# Editing a nanobody against ribonuclease VapC

The starting design is a 120-residue nanobody (VHH) that sits on a largely helical face of its target, the ribonuclease VapC.

Target sequence: MPAPLFVDTSAWVALVHARDQRHDRARRTWSALTRARREVVTTSFILAECHGLLARRLGVEAGVVFLDAFATARDRRIVWVDEDVTNAAVDRWLRRYRDRILSLTDAVSFEVMQREGLQDAFAFDEDFERVGFTVV

Starting binder: QVQLQESGGGLVQAGGSLRLSCAASGSLSSNGRMGWYRQAPGKEREFVAGINRRGRASYADSVKGRFTISRDNDTVYLQMNSLKPEDTAVYYCAAYDLDLGDGPRLKVYWGQGTQVTVSS

The predicted pose of the binder on its target:
Amino acid sequence: MPAPLFVDTSAWVALVHARDQRHDRARRTWSALTRARREVVTTSFILAECHGLLARRLGVEAGVVFLDAFATARDRRIVWVDEDVTNAAVDRWLRRYRDRILSLTDAVSFEVMQREGLQDAFAFDEDFERVGFTVV
Amino acid sequence: QVQLQESGGGLVQAGGSLRLSCAASGSLSSNGRMGWYRQAPGKEREFVAGINRRGRASYADSVKGRFTISRDNDTVYLQMNSLKPEDTAVYYCAAYDLDLGDGPRLKVYWGQGTQVTVSS
């Protein structure tokens, strides 16, 4: 079984929003993951960010239906971010990486990936590679 | 591909009631959310009510307490009580469907609309 794949906000939006410029690329990556039956991991901060973006761009119901989809999906896991992970993300990633403006959401993603030994990210965000993860 | 068909519109006196229904011609995923929007002449389309398969409903403030949305599989209903002339509009059924396990792409479907006219 392949290692789990971490999925970032940029990838979720590209998949869900048919008019996103990266939509076709995102769908091809997703098809490959589905064929491999690869588990997907994301975080509660990513869910919150995705909800806001989809609701603003596609309407309130689009944001809600995105959240509802996680209630019924298989082969995916949500890491529910707590204070310990958040504090560690600030210290290890935000305070250390001063040559770019990292978001707290990204820092939490990097902390979760490190703690769980995840190497691969599905993302269109350069910062995943810059801090040492593999982008698929 | 899903098609939505509305019915139940018509003319009613203020204070009266109407019940709209909307049936989907295909299957929505287990996450499919259905609802109603309306558009009065000269105004933008506005949200009225929405409901998921588990019965979780939401309403616009202007209709709370007067309208009730309900759902049976891929058919959605809107019970409209205590109708006011300002409820006059074309009512559109909508469905928002997203399945993360099946190629996550938000699919949005719209019905043709049904006229509701509330006279004084």

CDR3 supplies most of the interface. Binder Y96, L98 and L100 lie along the helix carrying target E61, V65, A69 and F70, while binder P104, R105 and L106 reach target L15, V16, A18, H23 and W30. In CDR1, binder N31 hydrogen-bonds to target T72, and binder R33 forms a salt bridge with target E61.

Nothing here has been measured: structures and outcomes alike are computed. Numbering is sequential along each chain and follows no antibody scheme. Every edit is made to the template, meaning the best binder so far.

## CDR1 and the span of CDR3

Does S30N strengthen the binder's hold on the target?

Result: No, predicted binding stays roughly where it was. Serine and asparagine at this CDR1 position both merely graze target T72, so the exchange seems to matter little. The template is unchanged.

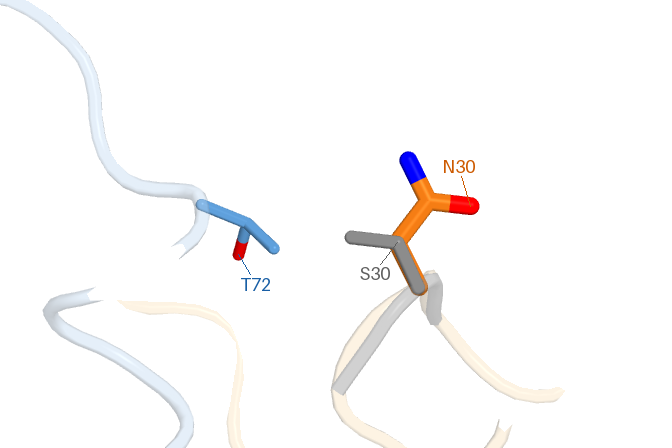
S30N beside target T72, with the old side chain gray, the new one orange and the target's residues blue. Only one of the repeated predictions is pictured each time, with dashes for its possible hydrogen bonds; the text goes by what most predictions agree on, which may be fewer bonds.

What is the binding consequence of R105T?

Result: Enhanced binding is predicted, and this design becomes the template. The CDR3 arginine rests against target A18 and H23, but its positive charge lies near target R27. Threonine keeps both contacts and adds a hydrogen bond to target H23. Relief of charge repulsion is a plausible reason, perhaps helped by the new bond.

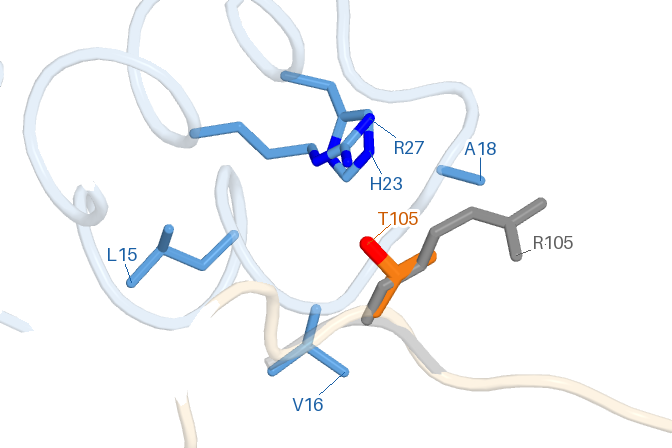
R105T with target A18, H23 and R27.

Relative to the template, would R54Y/G101Y be expected to raise or lower binding?

Result: Neither; predicted binding is about the same. In CDR2, Y54 settles against target T72, which arginine only brushes. In CDR3, Y101 keeps the backbone hydrogen bond to target W30, meets target A73, R74 and R76, and bonds to the backbone of target R74. Binder N52 also gains a hydrogen bond to target D68. The contacts do not explain why these additions bring no gain, and neither edit is kept.

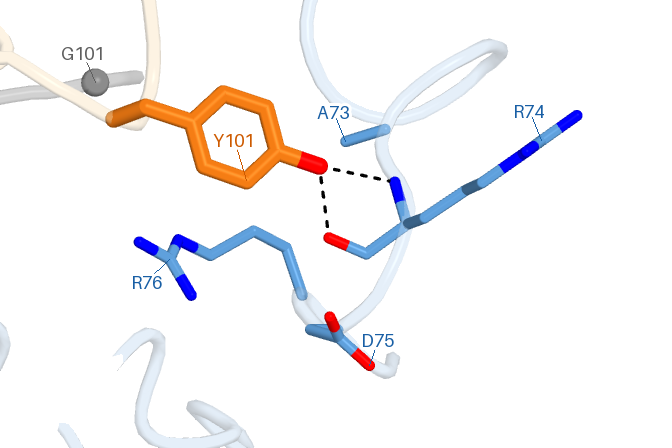
G101Y with target A73, R74, D75 and R76.

Does S30T/L98Y make the nanobody bind better?

Result: No, it is predicted to bind far worse, and both edits are dropped. The binder can no longer be placed reliably. In the template, L98 nestles among target V16, V65, F66 and A69, whereas binder S30 is peripheral. A larger, more polar tyrosine may not fit that hydrophobic patch, though the paired edits leave the cause unproven.

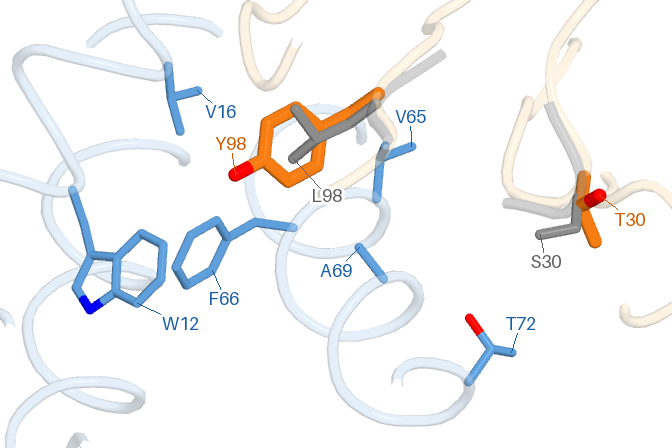
S30T/L98Y with target W12, V16, V65, F66, A69 and T72.

How should T105E rank against the template?

Result: Level with it in predicted binding, so threonine stays. Glutamate likewise touches target A18 and H23 and hydrogen-bonds to the histidine. That neutral and acidic side chains serve equally well fits the idea that arginine's positive charge is the liability here.

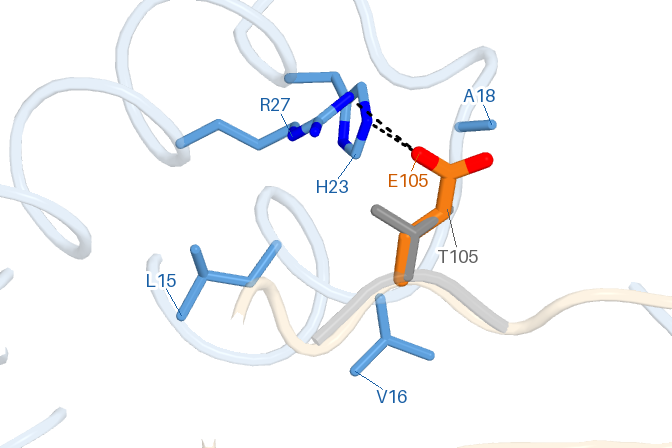
T105E with target A18, H23 and R27.

## Along the helix bearing target E61 and V65

Does Y96R/L100E improve complementarity at the interface?

Result: No, modelled binding is essentially unchanged, and the template stands. Binder Y96 covers target E61, A62 and V65, while arginine reaches only the glutamate. Binder E100 trades leucine's contacts with target A69 and F70 for a salt bridge to target R76, close to the like charge of target D75. Hydrogen bonds elsewhere also rearrange, so gains and losses may cancel.

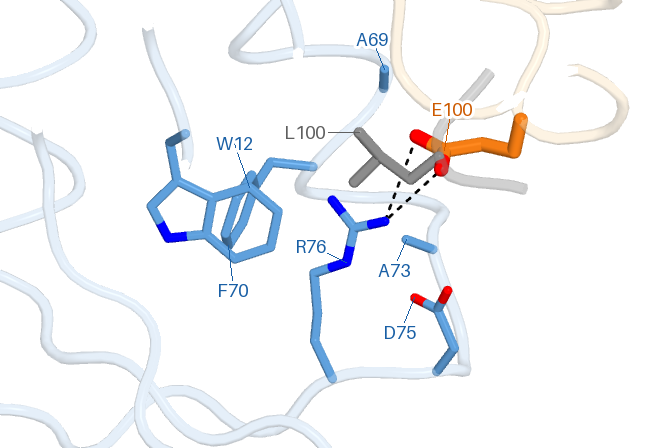
L100E with target A69, F70, D75 and R76.

Does R33L tighten the binder's grip on the target?

Result: Yes, predicted binding strengthens, and the edit is carried forward. Leucine gives up the salt bridge to target E61 and the contact with target V64, lying instead against target E61 and V65. Binder Y37, in the framework, now hydrogen-bonds to that glutamate. Nonpolar contact seems to suit this spot when the target's carboxylate has another partner.

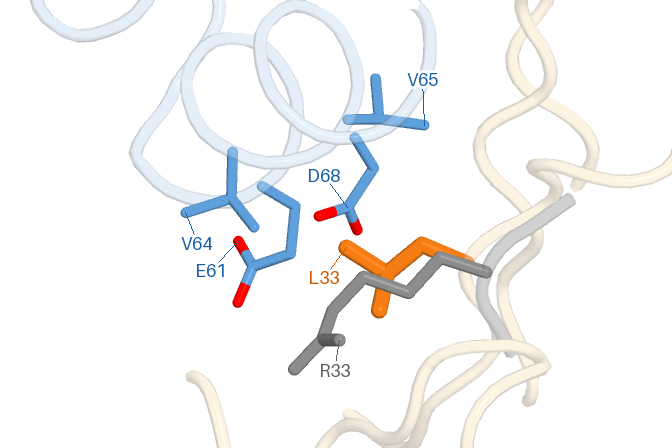
R33L with target E61, V64, V65 and D68.

What does L33G mean for binding?

Result: Reduced binding is predicted, so leucine stays. Glycine has no side chain to lay against target E61 and V65, and the hydrogen bond from binder Y37 disappears too. This suggests that leucine contributes something beyond the removal of arginine.

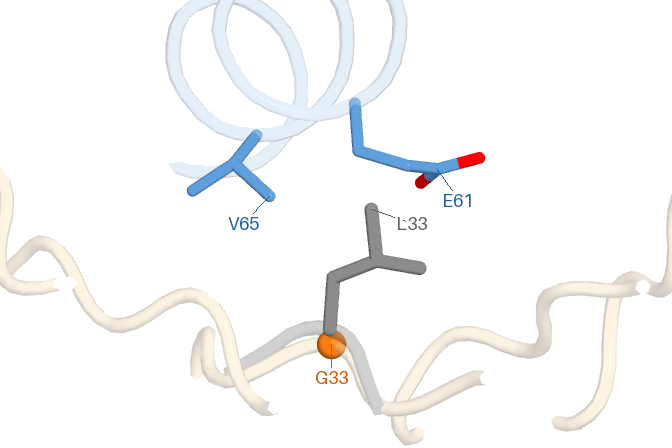
L33G with target E61 and V65.

Would L106I be expected to raise or lower binding relative to the template?

Result: Neither; computed binding hardly moves, and leucine is retained. Both residues make a backbone-to-backbone hydrogen bond with target V16 and touch target V16 and A62. Isoleucine exchanges target L58 for target L54 and V65, while binder L33 loses its contact with that valine. One set of hydrophobic contacts appears to replace an equivalent one.

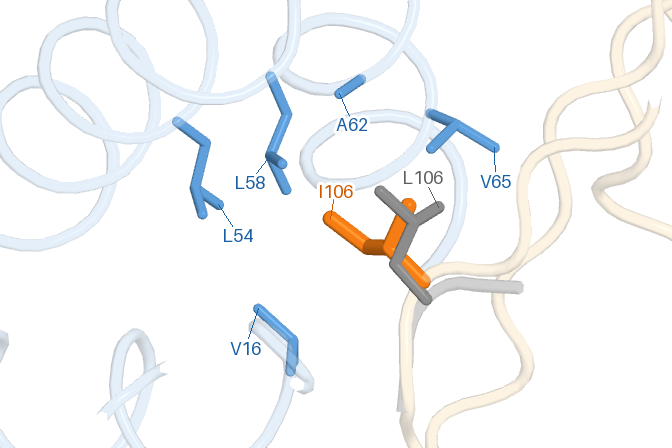
L106I with target V16, L54, L58, A62 and V65.

Does the nanobody bind better with N31I?

Result: No, predicted binding stays about the same, and the edit is set aside. Asparagine touches target A69 and hydrogen-bonds to target T72, whereas isoleucine finds no lasting contact. Those CDR1 interactions apparently contribute little.

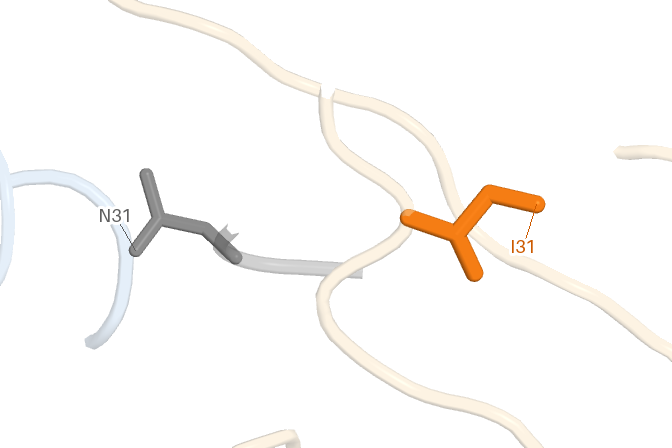
N31I, with the old binder laid onto the new pose and no target residue near enough to be drawn.

## The middle of CDR3 and the CDR2 edge

Where should L100I/L106T rank against the template?

Result: Far below it in predicted binding, so neither edit is kept. No reliable placement of the binder emerges. In the template, L100 lies against target A69, F70 and A73, and binder L106 against target V16, L58 and A62. Small, polar threonine may serve the latter patch poorly, but this design alone cannot separate the edits.

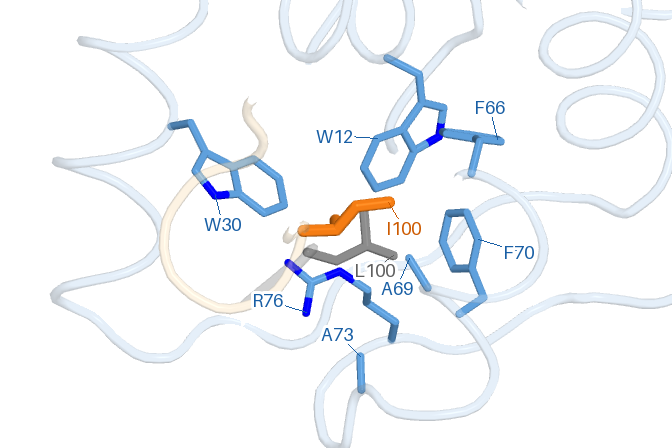
L100I with target W12, F66, A69, F70 and A73.

Does N52F/L100I/G101R improve the fit at the interface?

Result: Yes, predicted binding improves, and all three edits enter the template. Binder F52 replaces a hydrogen bond to target D68 with contacts against target V64 and D68. Binder I100 loses a backbone bond to target R76 but extends its hydrophobic reach to target W12 and F66. Where glycine only skims the surface, binder R101 leans on target R74, bonds to the backbones of target R38 and D75, and uses its own backbone to bond to target W30.

No single edit can take the credit. However, isoleucine is tolerated at binder position 100 here, which points to L106T as the likelier problem in the previous design.

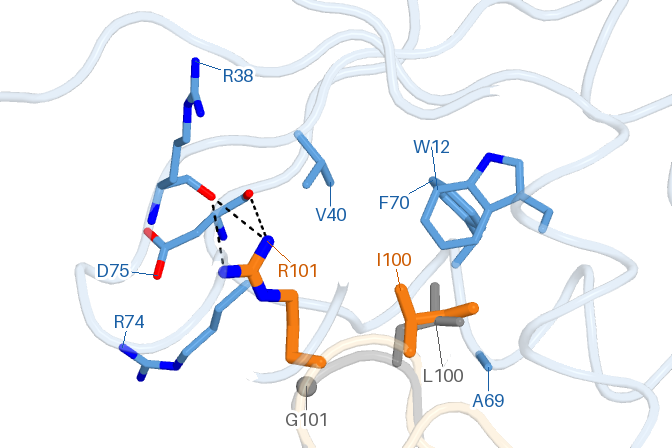
L100I/G101R with target W12, R38, F70, R74 and D75.

Does N31I/R101D strengthen the hold on the target?

Result: No, predicted binding remains much as it was, and the template stands. Binder I31 again forfeits the hydrogen bond to target T72. Binder D101 gives up arginine's hydrogen bonds but forms a salt bridge with target R74 and bonds to its backbone, so either charge seems able to find partners here. Binder T105 loses its bond to target H23, hinting that this bond is dispensable.

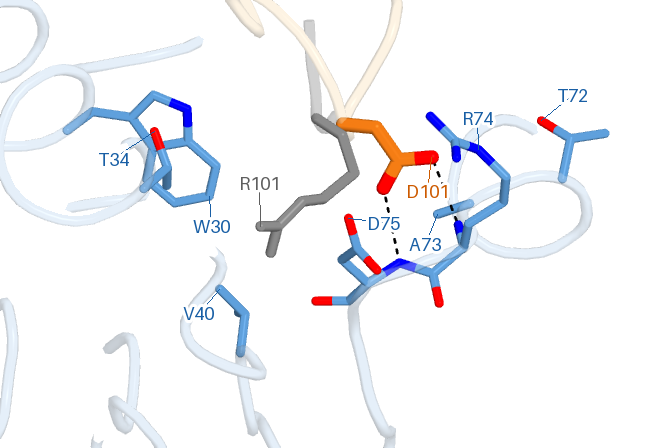
R101D with target W30, A73, R74 and D75.

How is the effect of F52Q on binding best summarised?

Result: Reduced binding is predicted, and phenylalanine stays. Glutamine hydrogen-bonds to target D68 but loses the ring's contact with target V64. Binder R101 also loses its bonds to the backbones of target R38 and D75. The cost could be local, or could come through a shift in CDR3.

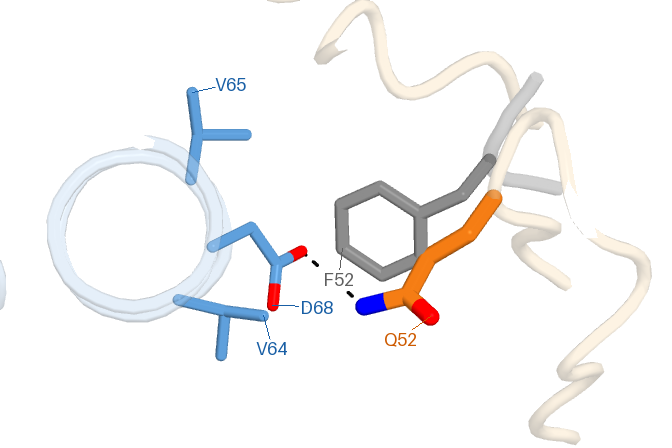
F52Q with target V64, V65 and D68.

Compared with the template, would G32N/G103D be expected to raise or lower binding?

Result: It is predicted to raise it, and both edits are kept. Neither glycine has a steady target contact. Binder D103 now forms a salt bridge with target R27, while binder N32 just brushes target V65. Among other shifts, binder N31 moves its hydrogen bond from target T72 to the backbone of target V65. The salt bridge is an appealing explanation, but replacing glycines may also stiffen the loops, and neither edit is tested alone.

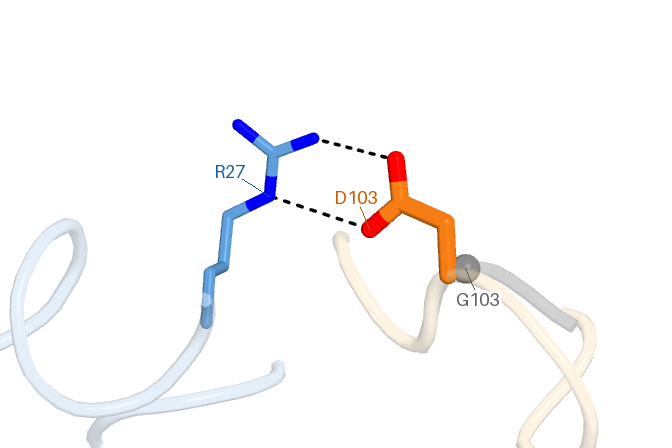
G103D with target R27.

Does F52N/D102Y make for better binding?

Result: Yes, predicted binding goes up, and this design becomes the template. Binder N52 trades the ring's contacts for a hydrogen bond to target D68, which binder N31 now also touches. Binder Y102 makes the same backbone bond to target W30 as aspartate does. The contacts do not readily explain the gain: glutamine at binder position 52 also bonds to target D68, yet fares worse than phenylalanine. Asparagine's shorter reach or the loss of aspartate's charge could matter, but neither is isolated.

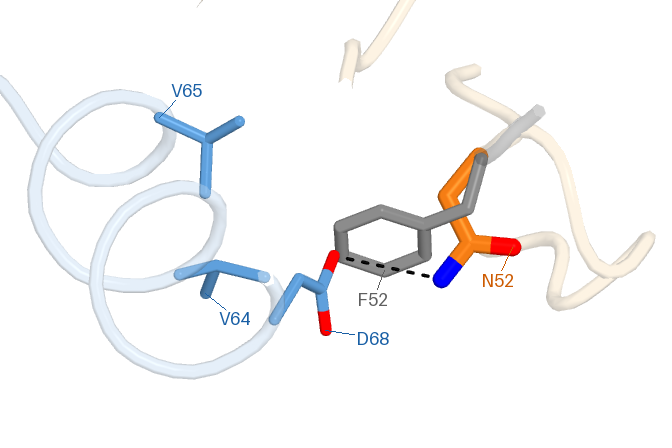
F52N with target V64, V65 and D68.

## The whole interface

The best design overall: QVQLQESGGGLVQAGGSLRLSCAASGSLSSNNLMGWYRQAPGKEREFVAGINRRGRASYADSVKGRFTISRDNDTVYLQMNSLKPEDTAVYYCAAYDLDIRYDPTLKVYWGQGTQVTVSS

It carries G32N/R33L/L100I/G101R/D102Y/G103D/R105T, with binder position 52 back at its original asparagine. It is predicted to bind far better than the start, and its interface is modelled with confidence.

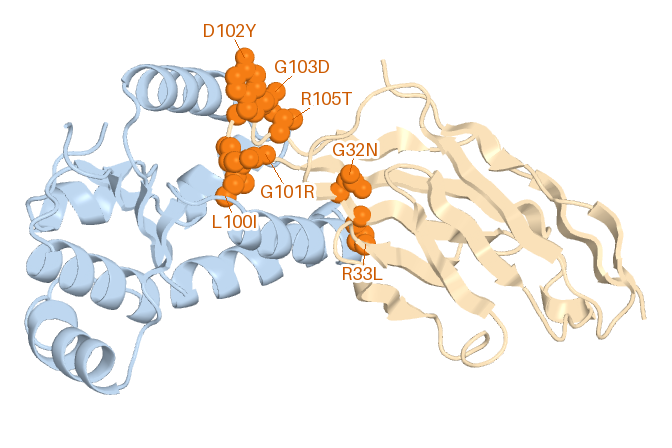
The final complex, with the target pale blue, the binder pale orange and the side chains that differ from the start as orange spheres.

The predictions favor a hydrophobic CDR3 core, with binder L98, I100, P104 and L106 covering target W12, L15, V16, W30 and the helix face from A62 to F70. Leucine or isoleucine serves at binder positions 100 and 106, the latter also bonding through its backbone to target V16. Tyrosine at binder position 98 and threonine at 106 are best avoided, although each appears only alongside another edit.

Around that core, the predictions favor leucine over arginine or glycine at binder position 33, with binder Y37 partnering target E61. Near target R27, they favor threonine or glutamate over a positive charge at binder position 105, and possibly an acidic side chain at 103. Binder position 52 accepts asparagine or phenylalanine in the combinations tried, while glutamine is disfavored. Binder positions 30, 31 and 101 appear permissive, and extra contacts there do not guarantee stronger predicted binding.